The target is the Microcin J25-processing protein McjB C-terminal domain-containing protein from Frankiaceae.

Target sequence, possibly a single domain: MVAVPVVAVARGLTRLPPRRLRRVMEMLAAGTRPAGYGQTLAAMEAVTAVSRTCRGQAGCLPRAVATALFCRVSGRWPTWRTGVRVAGSFAAHAWVEADGLTVGESFPPDAFRPVITVRSRPRGRVRSR

Starting nanobody binder, numbered sequentially: EVQLVESGGGVVQPGGSLRLSCAASGFTFEDYYMSWVRQAPGKGPEWVSSIDDDGDTKLYADSVKGRFTISRDNSKNTLYLQMNSLRPEDTALYYCARDDFFNGGEGLPVSSQGTLVTVSS

Modelled complex:
Amino acid sequence: MVAVPVVAVARGLTRLPPRRLRRVMEMLAAGTRPAGYGQTLAAMEAVTAVSRTCRGQAGCLPRAVATALFCRVSGRWPTWRTGVRVAGSFAAHAWVEADGLTVGESFPPDAFRPVITVRSRPRGRVRSR
Amino acid sequence: EVQLVESGGGVVQPGGSLRLSCAASGFTFEDYYMSWVRQAPGKGPEWVSSIDDDGDTKLYADSVKGRFTISRDNSKNTLYLQMNSLRPEDTALYYCARDDFFNGGEGLPVSSQGTLVTVSS
Repeated sequence: MVAVPVVAVARGLTRLPPRRLRRVMEMLAAGTRPAGYGQTLAAMEAVTAVSRTCRGQAGCLPRAVATALFCRVSGRWPTWRTGVRVAGSFAAHAWVEADGLTVGESFPPDAFRPVITVRSRPRGRVRSR
Repeated sequence: EVQLVESGGGVVQPGGSLRLSCAASGFTFEDYYMSWVRQAPGKGPEWVSSIDDDGDTKLYADSVKGRFTISRDNSKNTLYLQMNSLRPEDTALYYCARDDFFNGGEGLPVSSQGTLVTVSS
């Protein structure tokens, strides 16, 4: 289904250096509306159902990228983030958020400090009356 | 062939200052964000500070905020950590790390041997 090619693209994108990956994700977030929590969770479940890489502990980056790409197919975008663990051993992590909540992650809300954040950038909306 | 070489460590008294450097080679330095990590004797690695690819975003652990300043010079492929108002609890092996987006702390980013900072009276 849609998840298979989405995961393939995501795995390709995860080979990019962080600067280039950030630029691509920013481009993809343009012209989207925010994804809701339920939609984002369903997207994450779809990509992890077809990809062992996305299911694993080492698969946070391809999972987060693939989840965002899956939402992008229907013109939606979850907040996509990468960051660093703020206490204990050093770690880098990638995740998605929707409706102000992390999606599909078991870590506490403030375990990681975001370094990169890519939000939905909807078309300019001007309702002058 | 990726190499990260730290320098600038040493022995200082409390309240003193040191500037650490990390020279990078074997990769396009300006494409990566970088971190400083420290490991005190008998403890696991502790995140200290991170900087994005162009230096616009700088983050610090609460324990060092206001005392340490991270910076980078992409023209020299070098990462820096200015450490002021040093305390005995800052004593550690300091090393720089390239962030490759490892999951959940199960793998370390590319790093090297580090430079020792000892703060004692």

All structures and binding outcomes here come from computation rather than measurement.

## Design 1

Binder Y32 rests against target P17 and P18, while binder D53 forms salt bridges with target R19 and R22. What do the replacements Y32N and D53T do?

Result: By the model, binding becomes far less likely, and no reliable pose emerges. Losing the ring, the negative charge or both may be responsible.

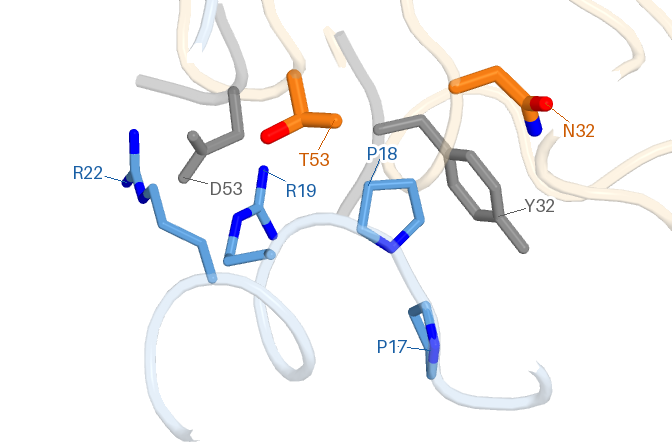
Y32N and D53T near target P17, P18, R19 and R22, with old side chains gray, new ones orange and target residues blue. Each close-up shows one of several predicted models, with close polar atoms joined by dashes; only those that persist from model to model count as bonds in the text.

## Design 2

Binder D31 pairs with target R19 and R20, binder S35 touches target F90, and binder F101 meets target P18, L61 and T82. How do D31W, S35I and F101Y fare?

Result: This design is far less likely to bind, by the model, and its placement is uncertain. All three side chains grow, so crowding is possible.

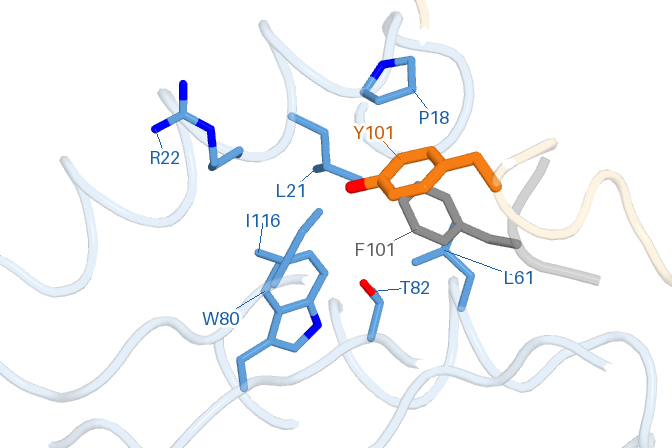
F101Y near target P18, L61 and T82.

## Design 3

Besides its salt bridges, binder D31 touches target P17 and shares a backbone hydrogen bond with target R19. What follows from D31V alone?

Result: The model finds binding far more likely, and this becomes the working design. V31 only grazes target P18, but the binder shifts: its D54 pairs with target R19, and its F101 reaches target C60 and H93. The gain probably comes from this repositioning.

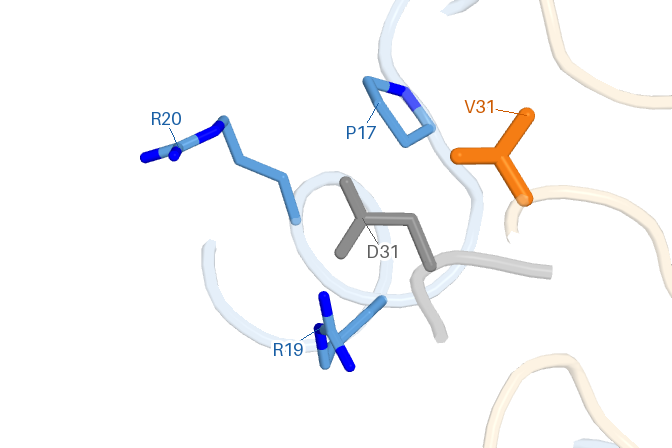
D31V beside target P17, R19 and R20.

## Design 4

Binder T57 has no consistent contact with the target. What happens with T57F?

Result: Binding is far less likely in the model. The new ring meets target V115, while binder F101 loses target C60, H93 and A94. Added bulk here may pull that loop out of position.

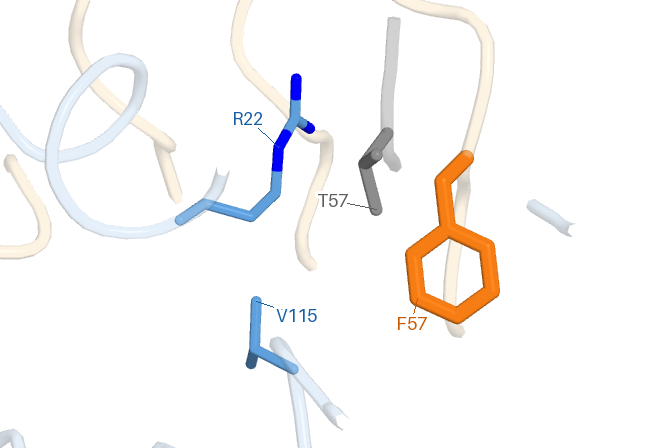
T57F near target R22 and V115.

## Design 5

Binder Y33 lies against target P18, V115 and I116. Binder F101 sits among target C60, L61, T82 and A92 through A94. What comes of Y33W with F101S?

Result: The model rates this pair far less likely to bind and settles on no dependable pose. Tryptophan may crowd its site, or polar serine may leave a largely nonpolar patch uncovered.

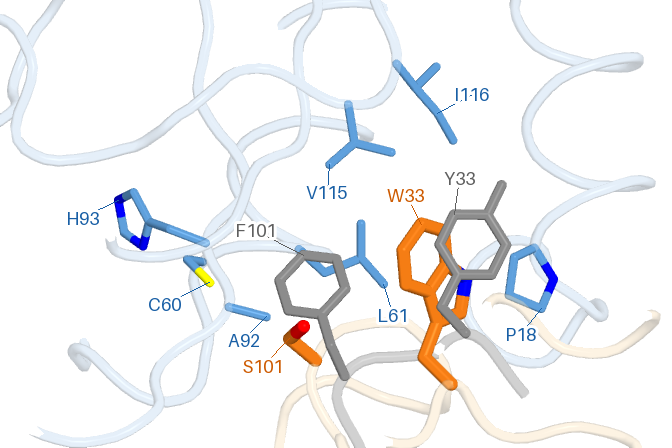
Y33W and F101S with target P18, L61, H93, V115 and I116.

## Design 6

Binder F101 occupies the patch around target L61 and T82, whereas binder G105 has no regular partner. How do F101Y and G105K compare with the working design?

Result: The variant is more likely to bind, by the model, and both replacements carry forward. Y101 loses target C60 and A94 but keeps the rest of the patch and hydrogen-bonds to target T82. K105 finds no lasting contact, so the new bond is a plausible, though unisolated, cause.

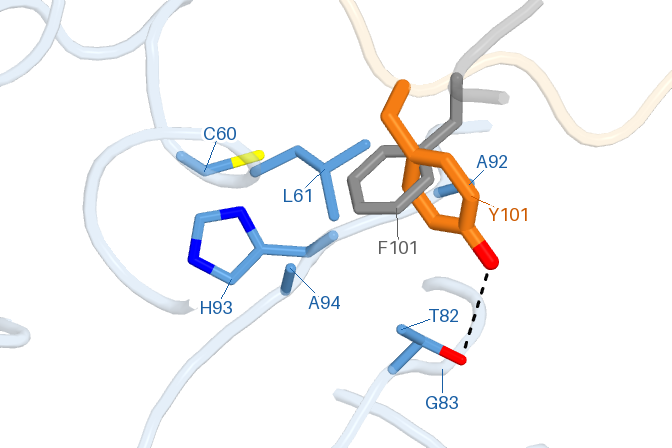
F101Y among target L61, T82, A92 and H93.

## Design 7

Binder V31 now touches target P17, and binder G107 lacks a stable contact. What do V31D and G107S bring?

Result: They make binding far less likely, by the model. D31 regains its salt bridges with target R19 and R20, and S107 meets target F90. However, the pose shifts, breaking backbone hydrogen bonds from binder P45 and W47 to target G88 and V86. Those losses may outweigh the charge pairing.

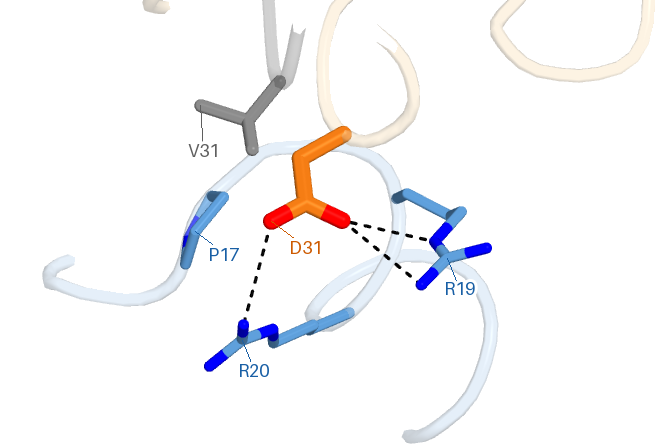
V31D beside target P17, R19 and R20.

## Design 8

Binder L108 does not consistently reach the target, while binder V31 leans on target P17. What if V31D comes with L108G?

Result: According to the model, this design is far less likely to bind. D31 touches target P17 without forming salt bridges, and G108 has no partner. The contacts do not explain so large a drop.

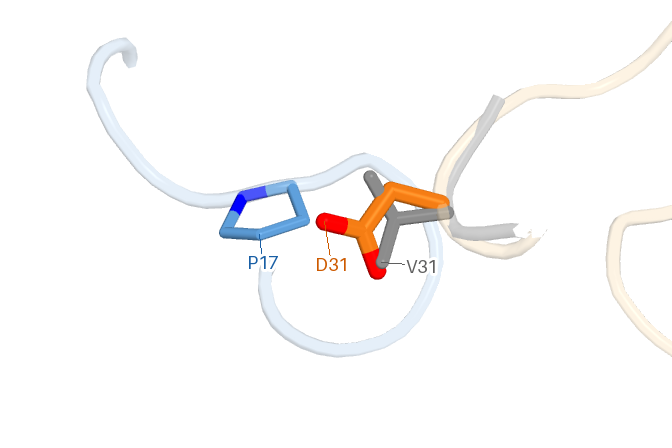
V31D next to target P17.

## Design 9

Binder F102 only brushes target A58 and C60, binder V31 touches target P17, and binder L108 is unengaged. How do V31D, F102P and L108G fare together?

Result: Binding is more likely, by the model, and all three enter the working design. P102 settles against target A58 and C60 and shares a backbone hydrogen bond with target L61. D31 pairs with target R19 and R20, and binder Y33 hydrogen-bonds to the backbone of target P18. Only F102P separates this from Design 8, so proline makes the difference in this setting, perhaps by stiffening the loop in a suitable shape.

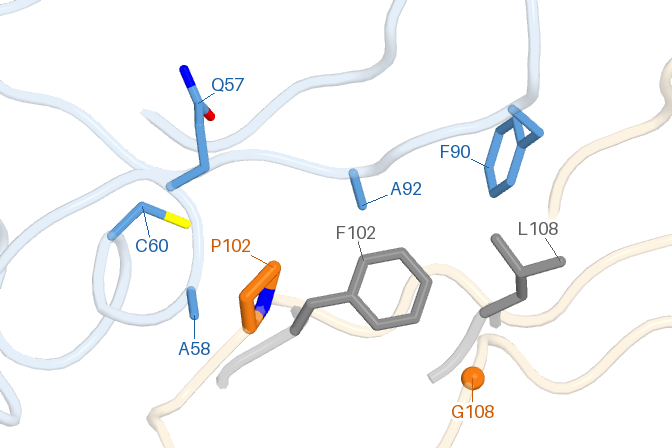
F102P and L108G with target A58, C60 and F90.

## Design 10

Binder D31 engages target R19 and R20, binder Y33 meets target P18 and I116, and binder D100 skims target A92. What do D31P, Y33F and D100G do?

Result: The model judges binding far less likely and cannot place the binder reliably. Losing the charge at 31 or the hydroxyl at 33 could matter, as could altered loop flexibility.

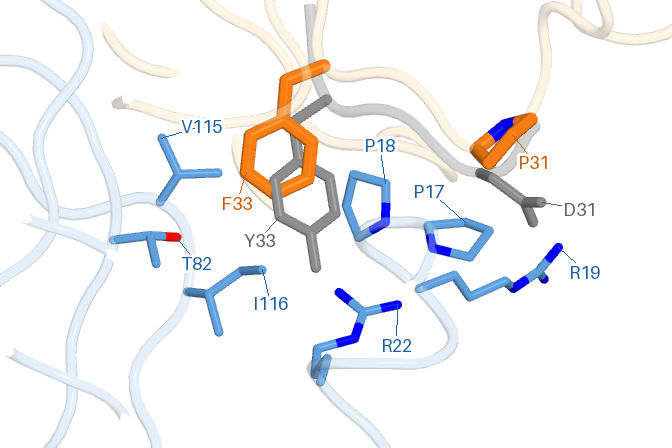
D31P and Y33F near target P17, P18, R19 and I116.

## Design 11

Binder D53 touches target R19 and forms a salt bridge with target R22. What is the effect of D53Y?

Result: The design becomes far less likely to bind, by the model. Tyrosine spreads across target P18, R19, R22 and I116, but the salt bridge disappears, as does that between binder D31 and target R19. These arginines seem to favor a small acid over broader contact.

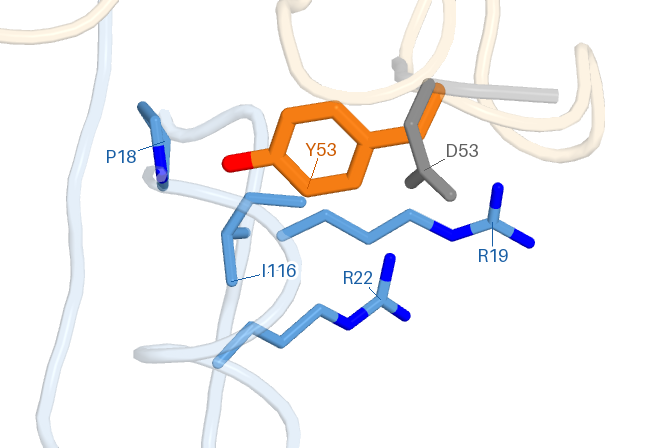
D53Y among target P18, R19, R22 and I116.

## Design 12

Binder Y33 contacts target P18 and I116, hydrogen-bonding to the proline's backbone. How does Y33L compare?

Result: With leucine, the model makes binding far less likely. L33 touches target V115 and I116 but gives up P18. That loss probably matters while the rest of the binder stays unchanged.

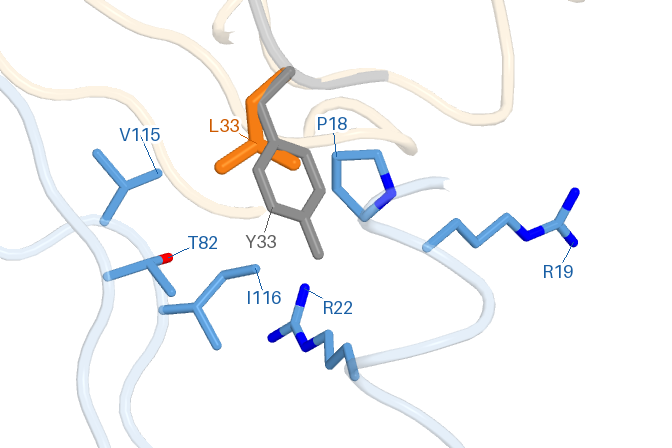
Y33L near target P18, V115 and I116.

## Design 13

Binder D99 lightly contacts target P18, V84, F90 and A92, and binder Y101 hydrogen-bonds to target T82. What follows from D99E and Y101F?

Result: By the model, the pair is far less likely to bind. E99 rests on target V84, and F101 stays in its patch without the hydrogen bond. Either the missing hydroxyl or the longer acid could be the cause.

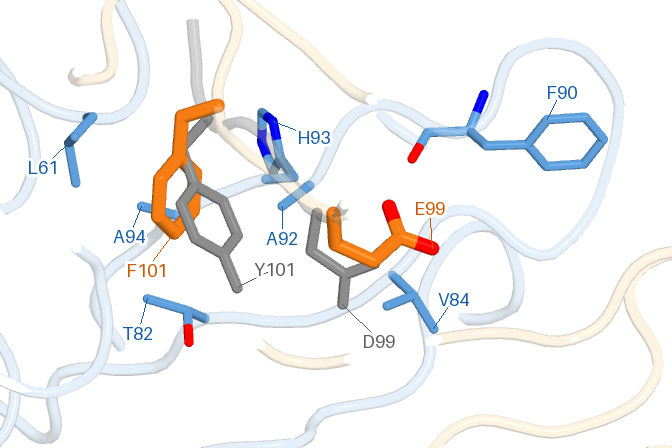
D99E and Y101F with target L61, T82, V84 and F90.

## Design 14

Binder Y33, Y101 and P102 hydrogen-bond to target P18, T82 and L61, respectively. What happens with Y33A, Y101V and P102V?

Result: This variant is about as likely to bind, by the model, so the working design stays. A33 just grazes target V115, V101 covers target L61, T82 and A92 through A94, and V102 makes no lasting contact. The contacts do not explain this tolerance, but none of the three old residues is indispensable in every setting.

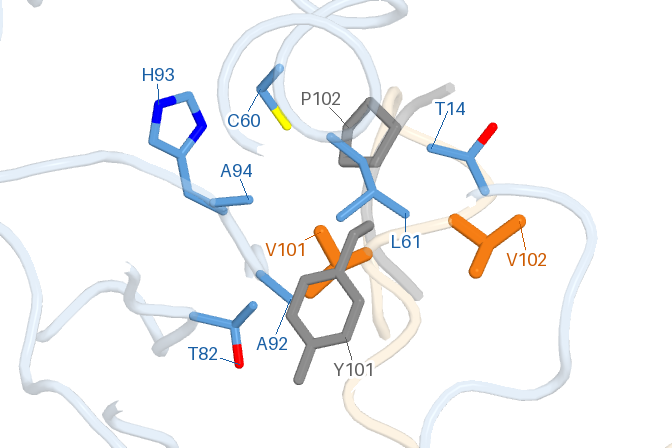
Y101V and P102V near target C60, L61, T82 and H93.

## Design 15

Binder D31 pairs with target R19 and R20, while binder Y33 and N103 bond to the backbones of target P18 and A58. What do D31G, Y33E and N103D change?

Result: Binding becomes far less likely in the model. D103 keeps its backbone bond, but G31 loses the salt bridges, and E33 lies against target V115 and I116. A charge on that nonpolar surface may add to the cost.

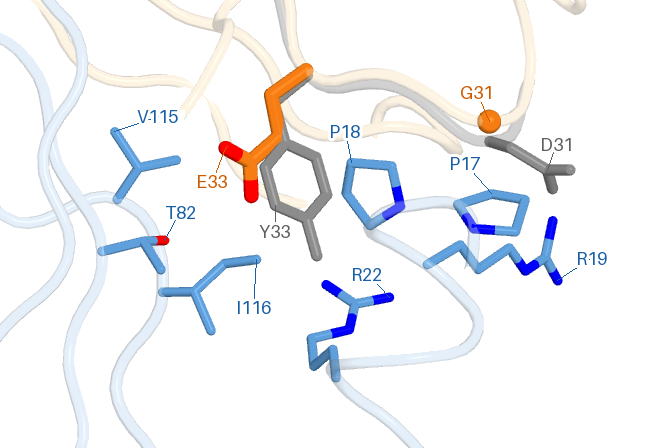
D31G and Y33E near target P18, R19, V115 and I116.

## Design 16

Binder Y33 sits against target P18 and I116, and binder D53 pairs with target R22. How do Y33H and D53Q fare?

Result: The model considers this design far less likely to bind. H33 leaves target P18, hydrogen-bonding to target T82 and touching G83 and V115. Q53 offers target R22 only a hydrogen bond. The lost charge may contribute, consistent with Design 11.

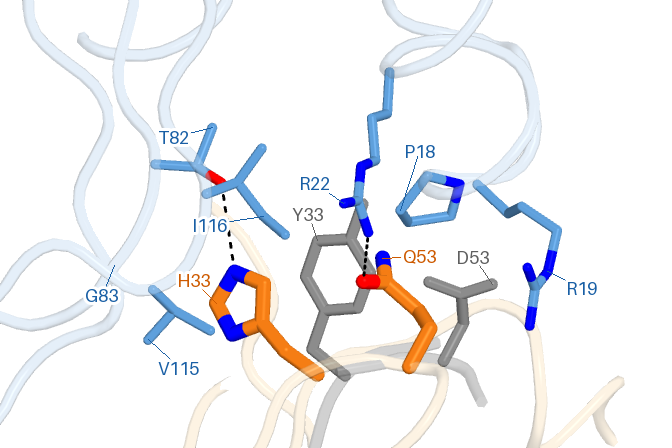
Y33H and D53Q with target P18, R22, T82 and V115.

## Design 17

Binder D100 brushes target A92, binder Y101 bonds to target T82, and binder G108 has no regular partner. What comes of D100N, Y101F and G108L?

Result: Together they leave binding far less likely, by the model. N100 is unengaged, L108 skims target F90, and F101 contacts only target P18, L21 and L61. The pose shifts and binder P45 loses target G88 and S89, suggesting a poorer overall fit.

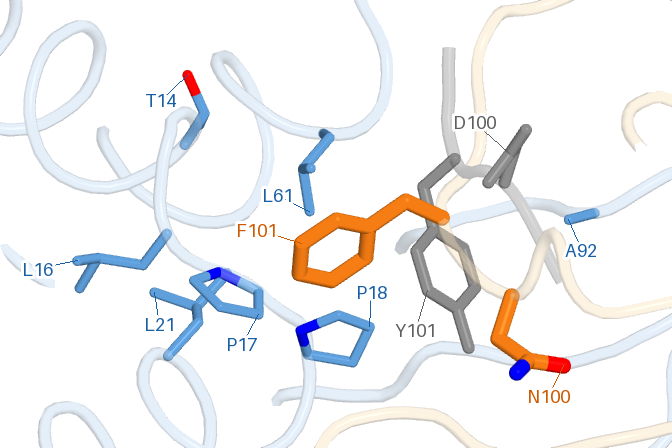
D100N and Y101F near target P18, L21, L61 and A92.

## Design 18

Binder S35 touches target F90, binder D53 pairs with target R22, and binder Y101 covers the patch around target T82. What do S35T, D53G and Y101N do?

Result: The design is far less likely to bind, by the model. In a shifted pose, T35 retains target F90, G53 loses contact, and N101 leaves target T82 to bond with the backbone of target L16. The missing acid and reduced nonpolar coverage are both plausible causes.

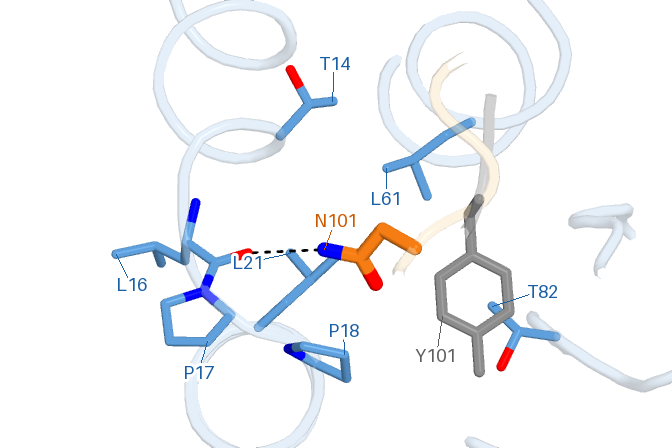
Y101N near target L16, P18, L61 and T82.

## What the predictions favor

Design 9 is the best overall and is far more likely to bind than the start, by the model. It differs by F101Y, F102P, G105K and L108G.

Its sequence: EVQLVESGGGVVQPGGSLRLSCAASGFTFEDYYMSWVRQAPGKGPEWVSSIDDDGDTKLYADSVKGRFTISRDNSKNTLYLQMNSLRPEDTALYYCARDDYPNGKEGGPVSSQGTLVTVSS

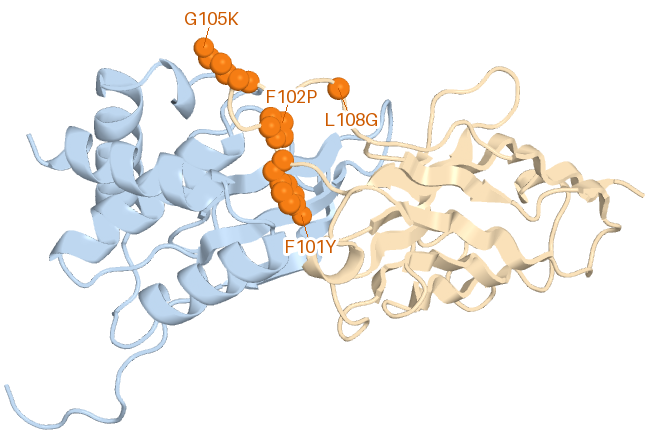
The final complex, with the target pale blue, the binder pale orange and side chains that differ from the start as orange spheres.

The predictions favor binder acids facing target R19, R20 and R22. Binder D52 and D53 pair with R22, and every design replacing D53 fares far worse. Binder position 31 depends on context: valine is preferred in the starting sequence, while aspartate works alongside P102.

At the patch around target L61 and T82, they favor a binder residue at 101 with nonpolar bulk, with tyrosine followed by P102 in the best design. Tyrosine is also the safest choice at binder position 33, facing target P18 and I116, although A33, V101 and V102 together do about as well.

The favored pose also keeps binder S35, V37 and A97 around target F90, and nonpolar binder W47 and P45 against the target, with backbone bonds to its V86 and G88. The predictions discourage a bulky ring at binder position 53 or 57, leucine at 33, and added contacts that come at the expense of the surrounding fit.